Target, TY-Chap central domain-containing protein: MTRHEMVVSVLQSLGFKPQIDDEGDIFIRYQMKTFYVMGSSSDDEDYLVVVFPQMYEVNEGEETKVLAVCNKITREIKLAKVYIDQTLKNVSAGCEFYYNGEESLKTCLDKAIEILGMVRLTFIKTMRSFD

Starting antibody Fv, with heavy (HC) and light (LC) chains each numbered sequentially: VH: QVQLQQSGAELVRPGTSVKMSCKAAGYDIKFYYTGWIKQRPGHGLEWIGDISAADGETNYNEKFKVKATLTADTSSVTAYMQLSSLTSEDSAIYYCTRGRDGLIDYWGQGTLVTVSA VL: DIVMTQSPSSLAMSVGQKVTLSCKSSQSVTFEKMDLDFLAWYQQKPGQSPKMLVYFASYRESGVPDRFIGSGSGTDFTLTISSVQAEDLADYFCQQSLQLPFTFGAGTKLELK

This is the structural model for those sequences.
Amino acid sequence: MTRHEMVVSVLQSLGFKPQIDDEGDIFIRYQMKTFYVMGSSSDDEDYLVVVFPQMYEVNEGEETKVLAVCNKITREIKLAKVYIDQTLKNVSAGCEFYYNGEESLKTCLDKAIEILGMVRLTFIKTMRSFD
Amino acid sequence: QVQLQQSGAELVRPGTSVKMSCKAAGYDIKFYYTGWIKQRPGHGLEWIGDISAADGETNYNEKFKVKATLTADTSSVTAYMQLSSLTSEDSAIYYCTRGRDGLIDYWGQGTLVTVSA
Amino acid sequence: DIVMTQSPSSLAMSVGQKVTLSCKSSQSVTFEKMDLDFLAWYQQKPGQSPKMLVYFASYRESGVPDRFIGSGSGTDFTLTISSVQAEDLADYFCQQSLQLPFTFGAGTKLELK
């Protein structure tokens, strides 16, 4: 069983409906959000990241405030990385982990999806706190 | 810049169908829902439903579930709404929208549909 | 369905006056887990499509003038225009997005004297 096949199987066992996009990447729909489950480009077979891509669109003039909020949430929310992408136009979030076998993978994916399910609303609320 | 460009006005007869389009630009359509809103004088704004271009998943207002069919094509970056079995009650302006978490932050210019005998 | 009730249905004001628009929901639109109200306000100028002014009850959308102030919680919400300008002639709609189907108020028409 490949890592790709194991991820699909585990997501199904958690009650998700994983799908494969045109580029071969695994994604799920959760609470009207799209999350991707991605591996490293290296040979780290036991490494995965759950990504919430483009969760917030950066408006002109917000860049410094957005960076401060990204830093604050990354410091305060377990396992969450929150960052502006290379285009400087969008914020994404990720929860990355190493796992050991299928049972560990199930726990990690379940927790990562739960954390990411709240991260966008937390980001928006935190942005308001800087007003 | 985010843009939602809708297809032109339609003059149609009762009992027929109409299909309108909404072409997105300036953002990745996969990460947003494309919604549809009906506006008729005296009836305000009514949410018809939305669709995720990522997988074609739809949510419909039960009121419009039989009337409207939502589809999306990621290759052309276009969402579509088909209205069936048209009556005079379907004469309205129809907007497509960009949304996430129920927030509608961009609206298309609207497509006027006139159902006339 | 959550019913959204707006008042007044129409209002005529002079430039510079303070305008207060009301929106009430038939049940709470608060997302309790985050203590956020899923309530938005839209402006629709004549011949134009709606434009978002406020989301989460009080968060002003980017590019919206400071004179537009959203407030309230739970079931009772207010949009205040602190000093009305000529370009504020429009219809104003509230909308809940806590649960499907998303629903709108019937609107308030703002007219200038």
């Amino acid at each position: 069983m490949t890592r790709h096949e194991m991820v699909v199987s585990v997501l199904q066992s958690l009650g998700f409906k994983p799908q494969i996009d045109d580029e071969g990447d695994i994604f799920i729909r959760y609470q009207m959000k799209t999350f991707y489950v991605m591996g490293s480009s290296s040979d780290d077979e036991d490494y995965l990241v759950v990504v919430f891509p483009q969760m917030y669109e950066v408006n002109e003039g917000e860049e410094t405030k957005v960076l401060a909020v990204c830093n604050k949430i990354t410091r305060e929310i377990k396992l969450a990385k929150v960052y502006i992408d290379q285009t400087l136009k969008n914020v994404s979030a990720g929860c990355e982990f190493y796992y050991n076998g299928e049972e560990s993978l199930k726990t990690c994916l379940d927790k990562a999806i739960e954390i990411l399910g709240m991260v966008r609303l937390t980001f928006i609320k935190t942005m308001r706190s800087f007003d | 810049q985010v843009q939602l460009q809708q297809s032109g006005a339609e003059l149609v007869r009762p009992g027929t169908s109409v299909k309108m389009s909404c072409k997105a630009a300036g953002y990745d359509i996969k990460f947003y829902y494309t919604g549809w809103i009906k506006q008729r004088p005296g009836h305000g704004l009514e949410w018809i439903g939305d669709i995720s271009a990522a997988d074609g998943e739809t949510n419909y207002n039960e009121k419009f579930k039989v009337k409207a069919t939502l589809t999306a094509d990621t290759s052309s970056v276009t969402a579509y709404m088909q209205l069936s079995s048209l009556t005079s009650e379907d004469s309205a302006i129809y907007y497509c929208t960009r949304g996430r978490d129920g927030l509608i932050d961009y609206w298309g210019q609207g497509t006027l549909v006139t159902v006339s005998a | 369905d959550i019913v959204m009730t707006q008042s007044p249905s129409s209002l005529a004001m002079s430039v510079g006056q303070k305008v207060t628009l009301s929106c009430k929901s038939s049940q709470s639109v608060t997302f309790e887990k985050m203590d956020l109200d899923f309530l938005a306000w839209y402006q629709q100028k004549p011949g134009q499509s709606p434009k978002m002014l406020v989301y989460f009850a009080s968060y002003r959308e980017s590019g919206v003038p400071d004179r537009f102030i959203g407030s309230g919680s739970g079931t009772d919400f207010t949009l205040t225009i602190s000093s009305v300008q000529a370009e504020d002639l429009a219809d104003y709609f509230c909308q809940q997005s806590l649960q499907l189907p998303f629903t709108f108020g019937a609107g308030t028409k703002l007219e200038l004297k």

All structures and binding outcomes here were predicted from modeled complexes, and none was measured.

## Round 1: HC 33, LC 36

The binder with Y to F at HC position 33 and L to A at LC position 36 was predicted to underperform the starting design, which remained the baseline. HC F33 still lay against target R29 and M32 but lacked the hydroxyl to hydrogen-bond with R29. LC A36 reached target L121 but no longer K125, and nearby LC F31 lost its packing on target M118 and L121. Either substitution could have outweighed the few contacts gained elsewhere.

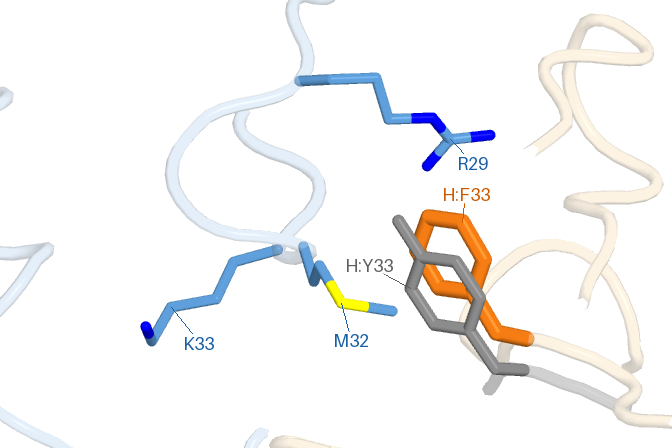
HC Y to F at position 33, with the old side chain gray, the new one orange, and target R29, M32 and K33 blue. These views use one predicted model apiece and draw its polar contacts as dashes; the description keeps to bonds found in a majority of the models.

## Round 2: HC 52, LC 35

Relative to the baseline, S to E at HC position 52 with D to A at LC position 35 weakened the predicted interaction. HC E52 replaced serine's hydrogen bond to target R29 with packing and a salt bridge, while LC 35 only grazed target K125 in either form. HC D55 and E57 already paired with that arginine, so a third acid may have crowded like charges together.

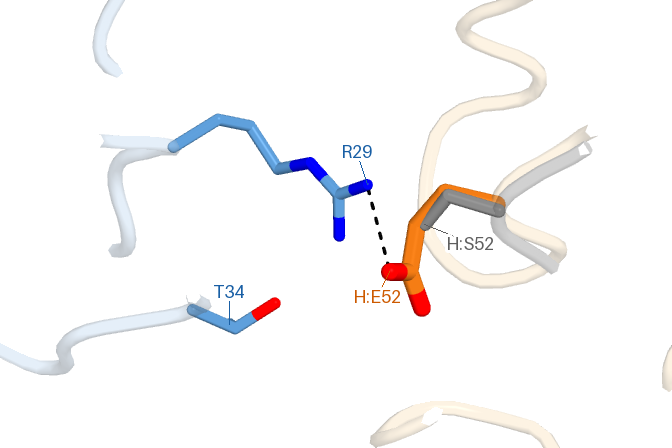
HC S to E at position 52, beside target R29 and T34.

## Round 3: LC 34 and 97

The computed effect of M to I at LC position 34 and S to A at LC position 97 was stronger binding, and both entered the baseline. Like methionine, LC I34 packed against the target helix at M118, L121 and T122 and made a backbone hydrogen bond to K125. LC 97 had no stable target contact before or after. Elsewhere, HC D101 gained packing on target R120. The less flexible isoleucine may have suited this hydrophobic surface, but the contacts did not clearly explain the gain.

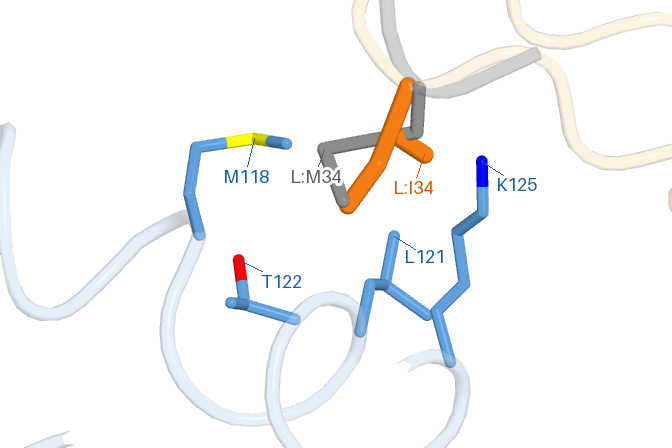
LC M to I at position 34, with target M118, L121, T122 and K125.

## Round 4: HC 98, LC 38

With R to N at HC position 98 and F to Y at LC position 38, modeled binding dropped sharply. In the baseline, HC R98 formed a salt bridge with target E57, and LC F38 rested on target L121. The variant could not be placed reliably, so its contacts were unknown. Removing the charge or adding a hydroxyl beside a hydrophobic patch were both plausible costs.

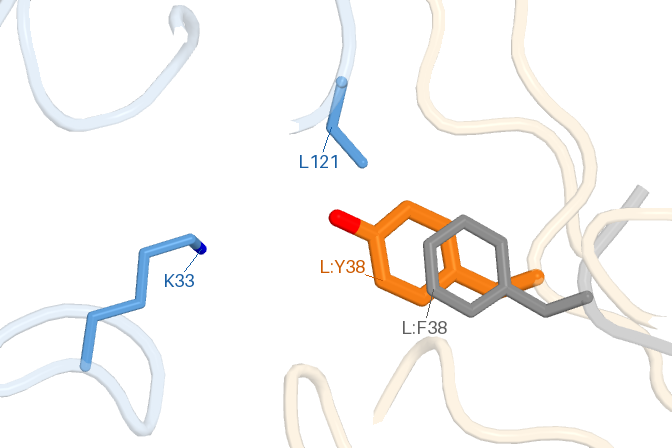
LC F to Y at position 38, with target K33 and L121.

## Round 5: HC 31 and 100

The variant with F to K at HC position 31 and R to K at HC position 100 showed greatly reduced predicted binding. HC F31 had covered target P53 and Q54, whereas lysine only brushed Q54. HC R100 had hydrogen-bonded to the target backbone at Q54 and M55 and packed against M55 and R120. Lysine lost all of this yet left a positive charge near target R120. The salt bridge from HC R98 to target E57 also disappeared, so conserving charge did not conserve the interface.

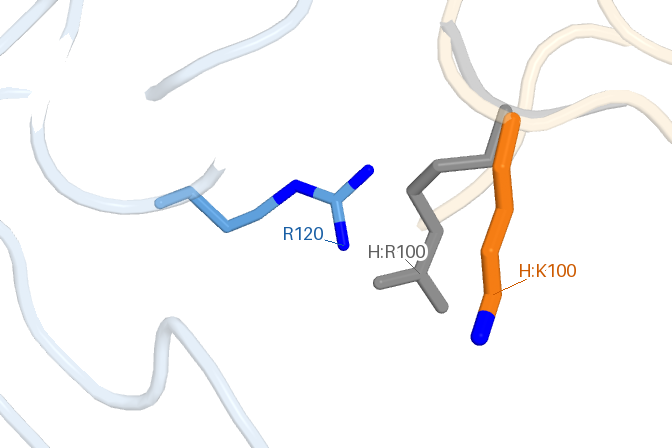
HC R to K at position 100 near target R120, with the old binder overlaid on the new pose.

## Round 6: HC 50 and 100

For D to I at HC position 50 with R to Y at HC position 100, predicted binding held about steady, and neither was adopted. HC I50 packed against target M32, which aspartate had hardly reached. HC Y100 kept the packing on target M55 and R120 and the hydrogen bond to the Q54 backbone, losing the one to M55. Tyrosine's flat ring and hydroxyl may have done much of arginine's job, although HC I50 could have masked a loss.

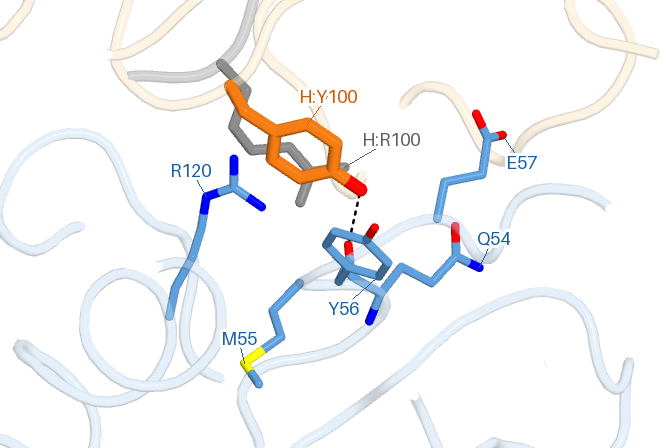
HC R to Y at position 100, with target Q54, M55, Y56, E57 and R120.

## Round 7: HC 31 and 100

The binder with F to E at HC position 31 and R to E at HC position 100 fell far short of the baseline in predicted binding. HC E31 formed a salt bridge with target R29, and HC E100 with target K33 and R120. However, the pose shifted, their contacts with target P53 through M55 vanished, and HC Y33 let go of target R29. New charge pairs apparently could not replace the lost packing and hydrogen bonds.

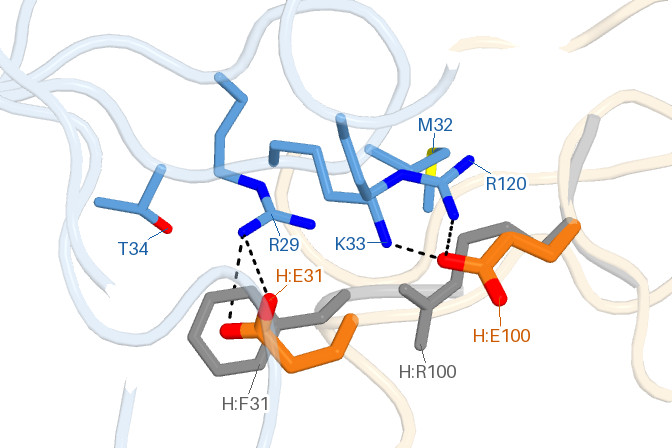
HC R to E at position 100 and F to E at position 31 near target R29, K33 and R120, with the old binder overlaid on the new pose.

## Round 8: HC 30 and 100

Compared with the baseline, K to Y at HC position 30 and R to F at HC position 100 made the modeled interaction much weaker. HC Y30 packed and hydrogen-bonded with target Y36, which lysine had only skimmed. HC F100 retained target R120 but lost Q54 and M55, and HC D55 lost its hydrogen bond to target Q19. Set against tyrosine in round 6, this suggested that HC 100 needed a donor able to reach the target backbone, though the accompanying substitutions differed.

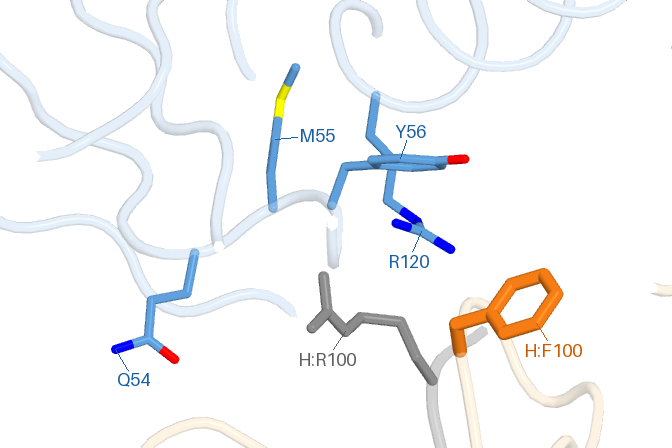
HC R to F at position 100, with target Q54, M55, Y56 and R120.

## Round 9: HC 52 and 54

The expected effect of S to N at HC position 52 and A to L at HC position 54 was stronger binding, and both were carried forward. In the baseline, both small residues made only marginal contact. HC N52 packed and hydrogen-bonded with target R29 without adding charge, and HC L54 reached the ring of target F27. HC F31 also regained target Y36, and HC D55 its salt bridge with target R29. Fuller coverage of these target strands probably helped.

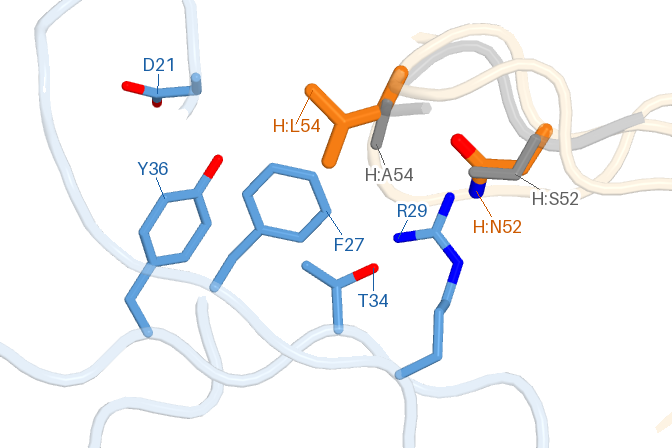
HC A to L at position 54 and S to N at position 52, with target F27, R29, T34 and Y36.

## Round 10: HC 27, LC 38

When Y to R at HC position 27 was tried with F to M at LC position 38, computed binding fell steeply. HC R27 packed more closely on target E57 than tyrosine had, but formed no salt bridge. LC M38 still met target L121, yet LC I34 lost target T122 and LC S58 lost its backbone hydrogen bond to target R128. Despite new HC contacts, removing either aromatic ring may have left the binding loops less well supported.

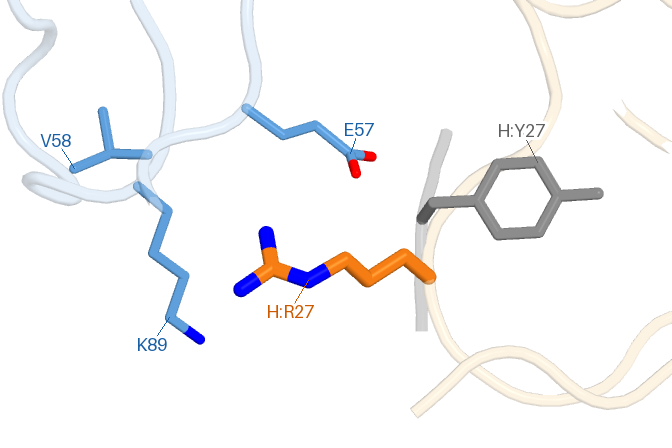
HC Y to R at position 27, with target E57, V58 and K89.

## Round 11: HC 33, LC 35

The variant with Y to L at HC position 33 and D to L at LC position 35 showed reduced binding in the model. HC L33 kept target M32 but lost the hydrogen bond to target R29, as did HC N52. LC 35 stayed at the fringe of target K125. As in round 1, the result pointed to a role for the tyrosine hydroxyl.

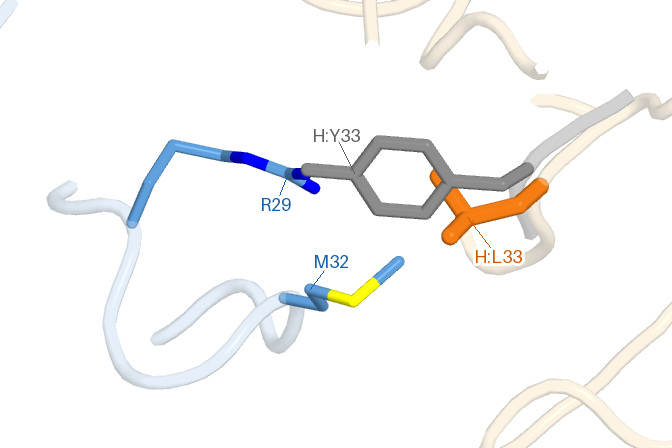
HC Y to L at position 33, beside target R29 and M32.

## Round 12: HC 50 and 55

With D to Y at HC position 50 and D to T at HC position 55, predicted binding deteriorated versus the baseline. HC Y50 gained packing on target M32. HC T55 lay against target Q19, F27 and R29, but without aspartate's hydrogen bond to Q19 or salt bridge to R29. Those polar interactions were probably worth more than the added packing.

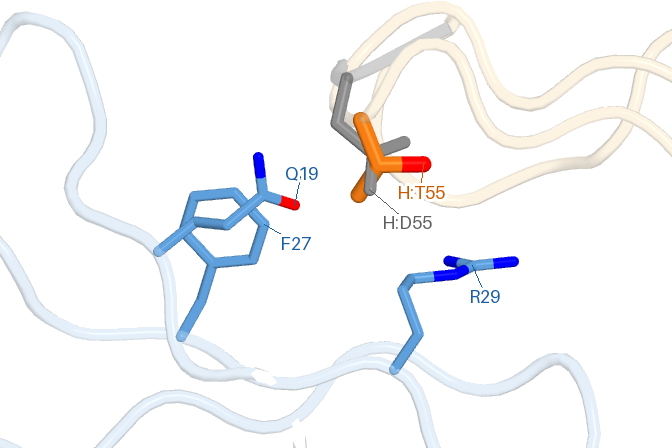
HC D to T at position 55, with target Q19, F27 and R29.

## Round 13: HC 54, LC 34

The binder with L to A at HC position 54 and I to M at LC position 34, both reversions, was predicted to underperform the baseline. HC A54 was too short to pack on target F27, while LC M34 made the same contacts as isoleucine. At least one of the earlier substitutions therefore seemed to matter, with the visible loss at HC 54.

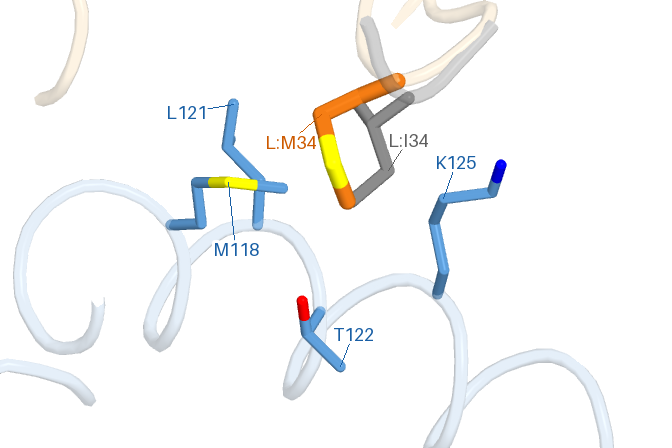
LC I to M at position 34, with target M118, L121, T122 and K125.

## Round 14: HC 98, LC 55

Relative to the baseline, R to I at HC position 98 with Y to F at LC position 55 made the predicted interaction far weaker. HC I98 lost the salt bridge to target E57 and found no lasting contact. LC 55, in the framework, scarcely met target I124 either way. Together with round 4, this made the missing arginine the likelier cause.

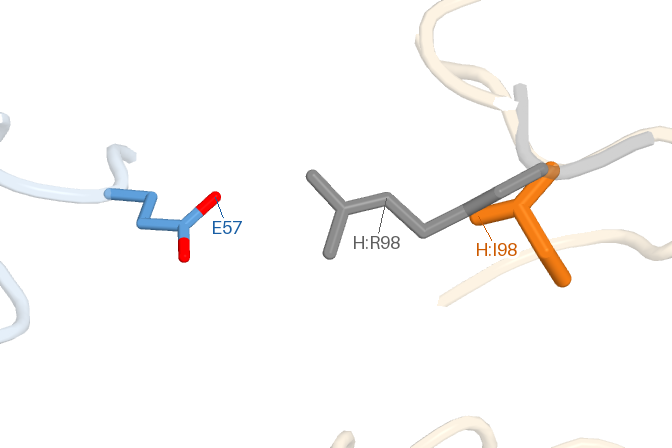
HC R to I at position 98, near target E57.

## Round 15: HC 30 and 52

The modeled effect of K to Q at HC position 30 and N to D at HC position 52 was much weaker binding. HC Q30 gained a backbone hydrogen bond to target R29, and HC D52 exchanged asparagine's contacts with that arginine for a salt bridge. Meanwhile, HC D55 lost its hydrogen bond to target Q19 and packing on F27, and HC F31 lost target Y36. As in round 2, another acid may have disturbed an already acidic loop.

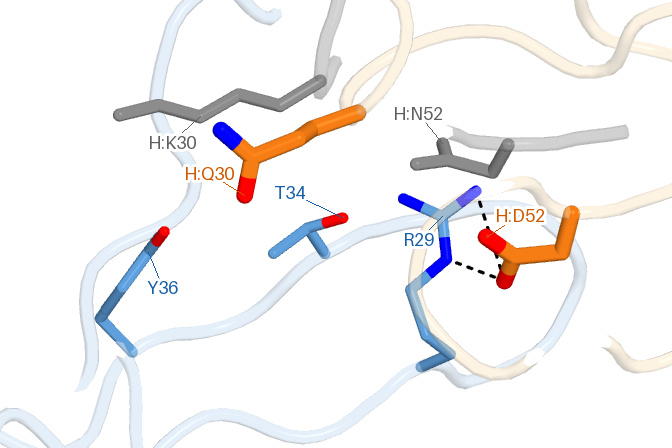
HC N to D at position 52 and K to Q at position 30, with target R29, T34 and Y36.

## Round 16: HC 57, LC 102

With E to D at HC position 57 and F to Y at LC position 102, predicted binding rose, and both were kept. The shorter HC D57 preserved the packing and salt bridge with target R29, although HC N52 lost its hydrogen bond there. LC Y102 just reached target M32, whereas phenylalanine had made no consistent contact. These small differences did not explain the gain.

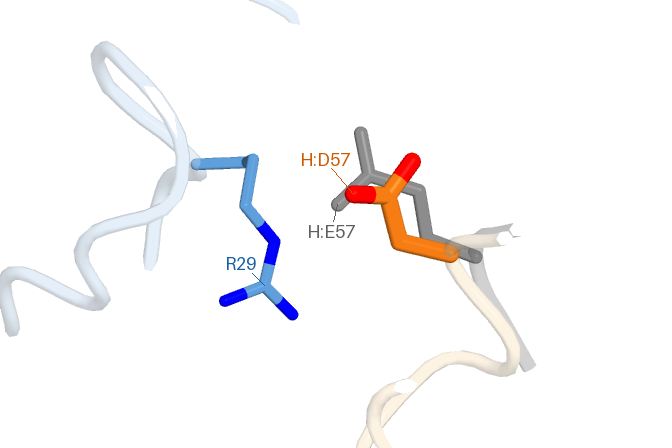
HC E to D at position 57, beside target R29.

## The resulting design

The round 16 design was the best overall, with far better predicted binding than the start. It combined HC N52, L54 and D57 with LC I34, A97 and Y102.

Final sequence: VH: QVQLQQSGAELVRPGTSVKMSCKAAGYDIKFYYTGWIKQRPGHGLEWIGDINALDGDTNYNEKFKVKATLTADTSSVTAYMQLSSLTSEDSAIYYCTRGRDGLIDYWGQGTLVTVSA VL: DIVMTQSPSSLAMSVGQKVTLSCKSSQSVTFEKIDLDFLAWYQQKPGQSPKMLVYFASYRESGVPDRFIGSGSGTDFTLTISSVQAEDLADYFCQQALQLPYTFGAGTKLELK

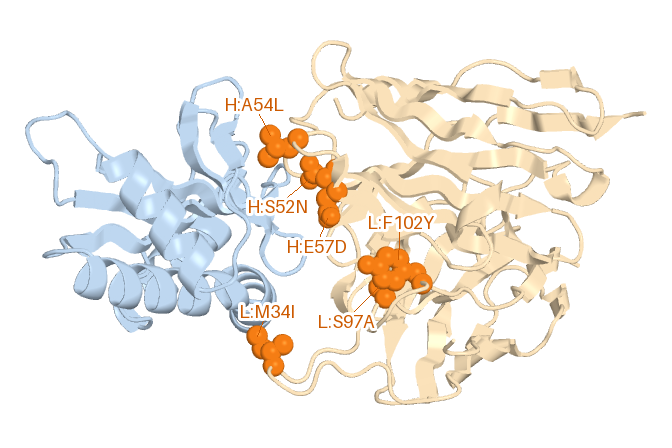
The final complex, with the target pale blue, the binder pale orange and side chains that differ from the start as orange spheres.

## What the predictions favored

Substitutions came in pairs, so preferences at single positions remained inferences. Around target R29, the predictions favored a hydrogen-bonding tyrosine at HC 33, aspartates at HC 55 and 57, and a neutral polar residue at HC 52, with leucine at HC 54 covering target F27.

Along target P53 to E57, they favored an aromatic ring at HC 31, arginine at HC 98, and a side chain at HC 100 that both packed and hydrogen-bonded to the backbone, as arginine and tyrosine did. HC D101 paired with target R120. The target helix from M118 to R128 was best matched by hydrophobic and aromatic side chains, notably LC F31, I34, L36, F38, F56 and Y59.

The predictions argued against an acid at HC 52, a charge at HC 31, and lysine, glutamate or phenylalanine at HC 100. They also disfavored removing HC Y33, D55 or R98, or the rings at HC 27 and LC 38 together. New salt bridges did not pay when they displaced existing packing and hydrogen bonds.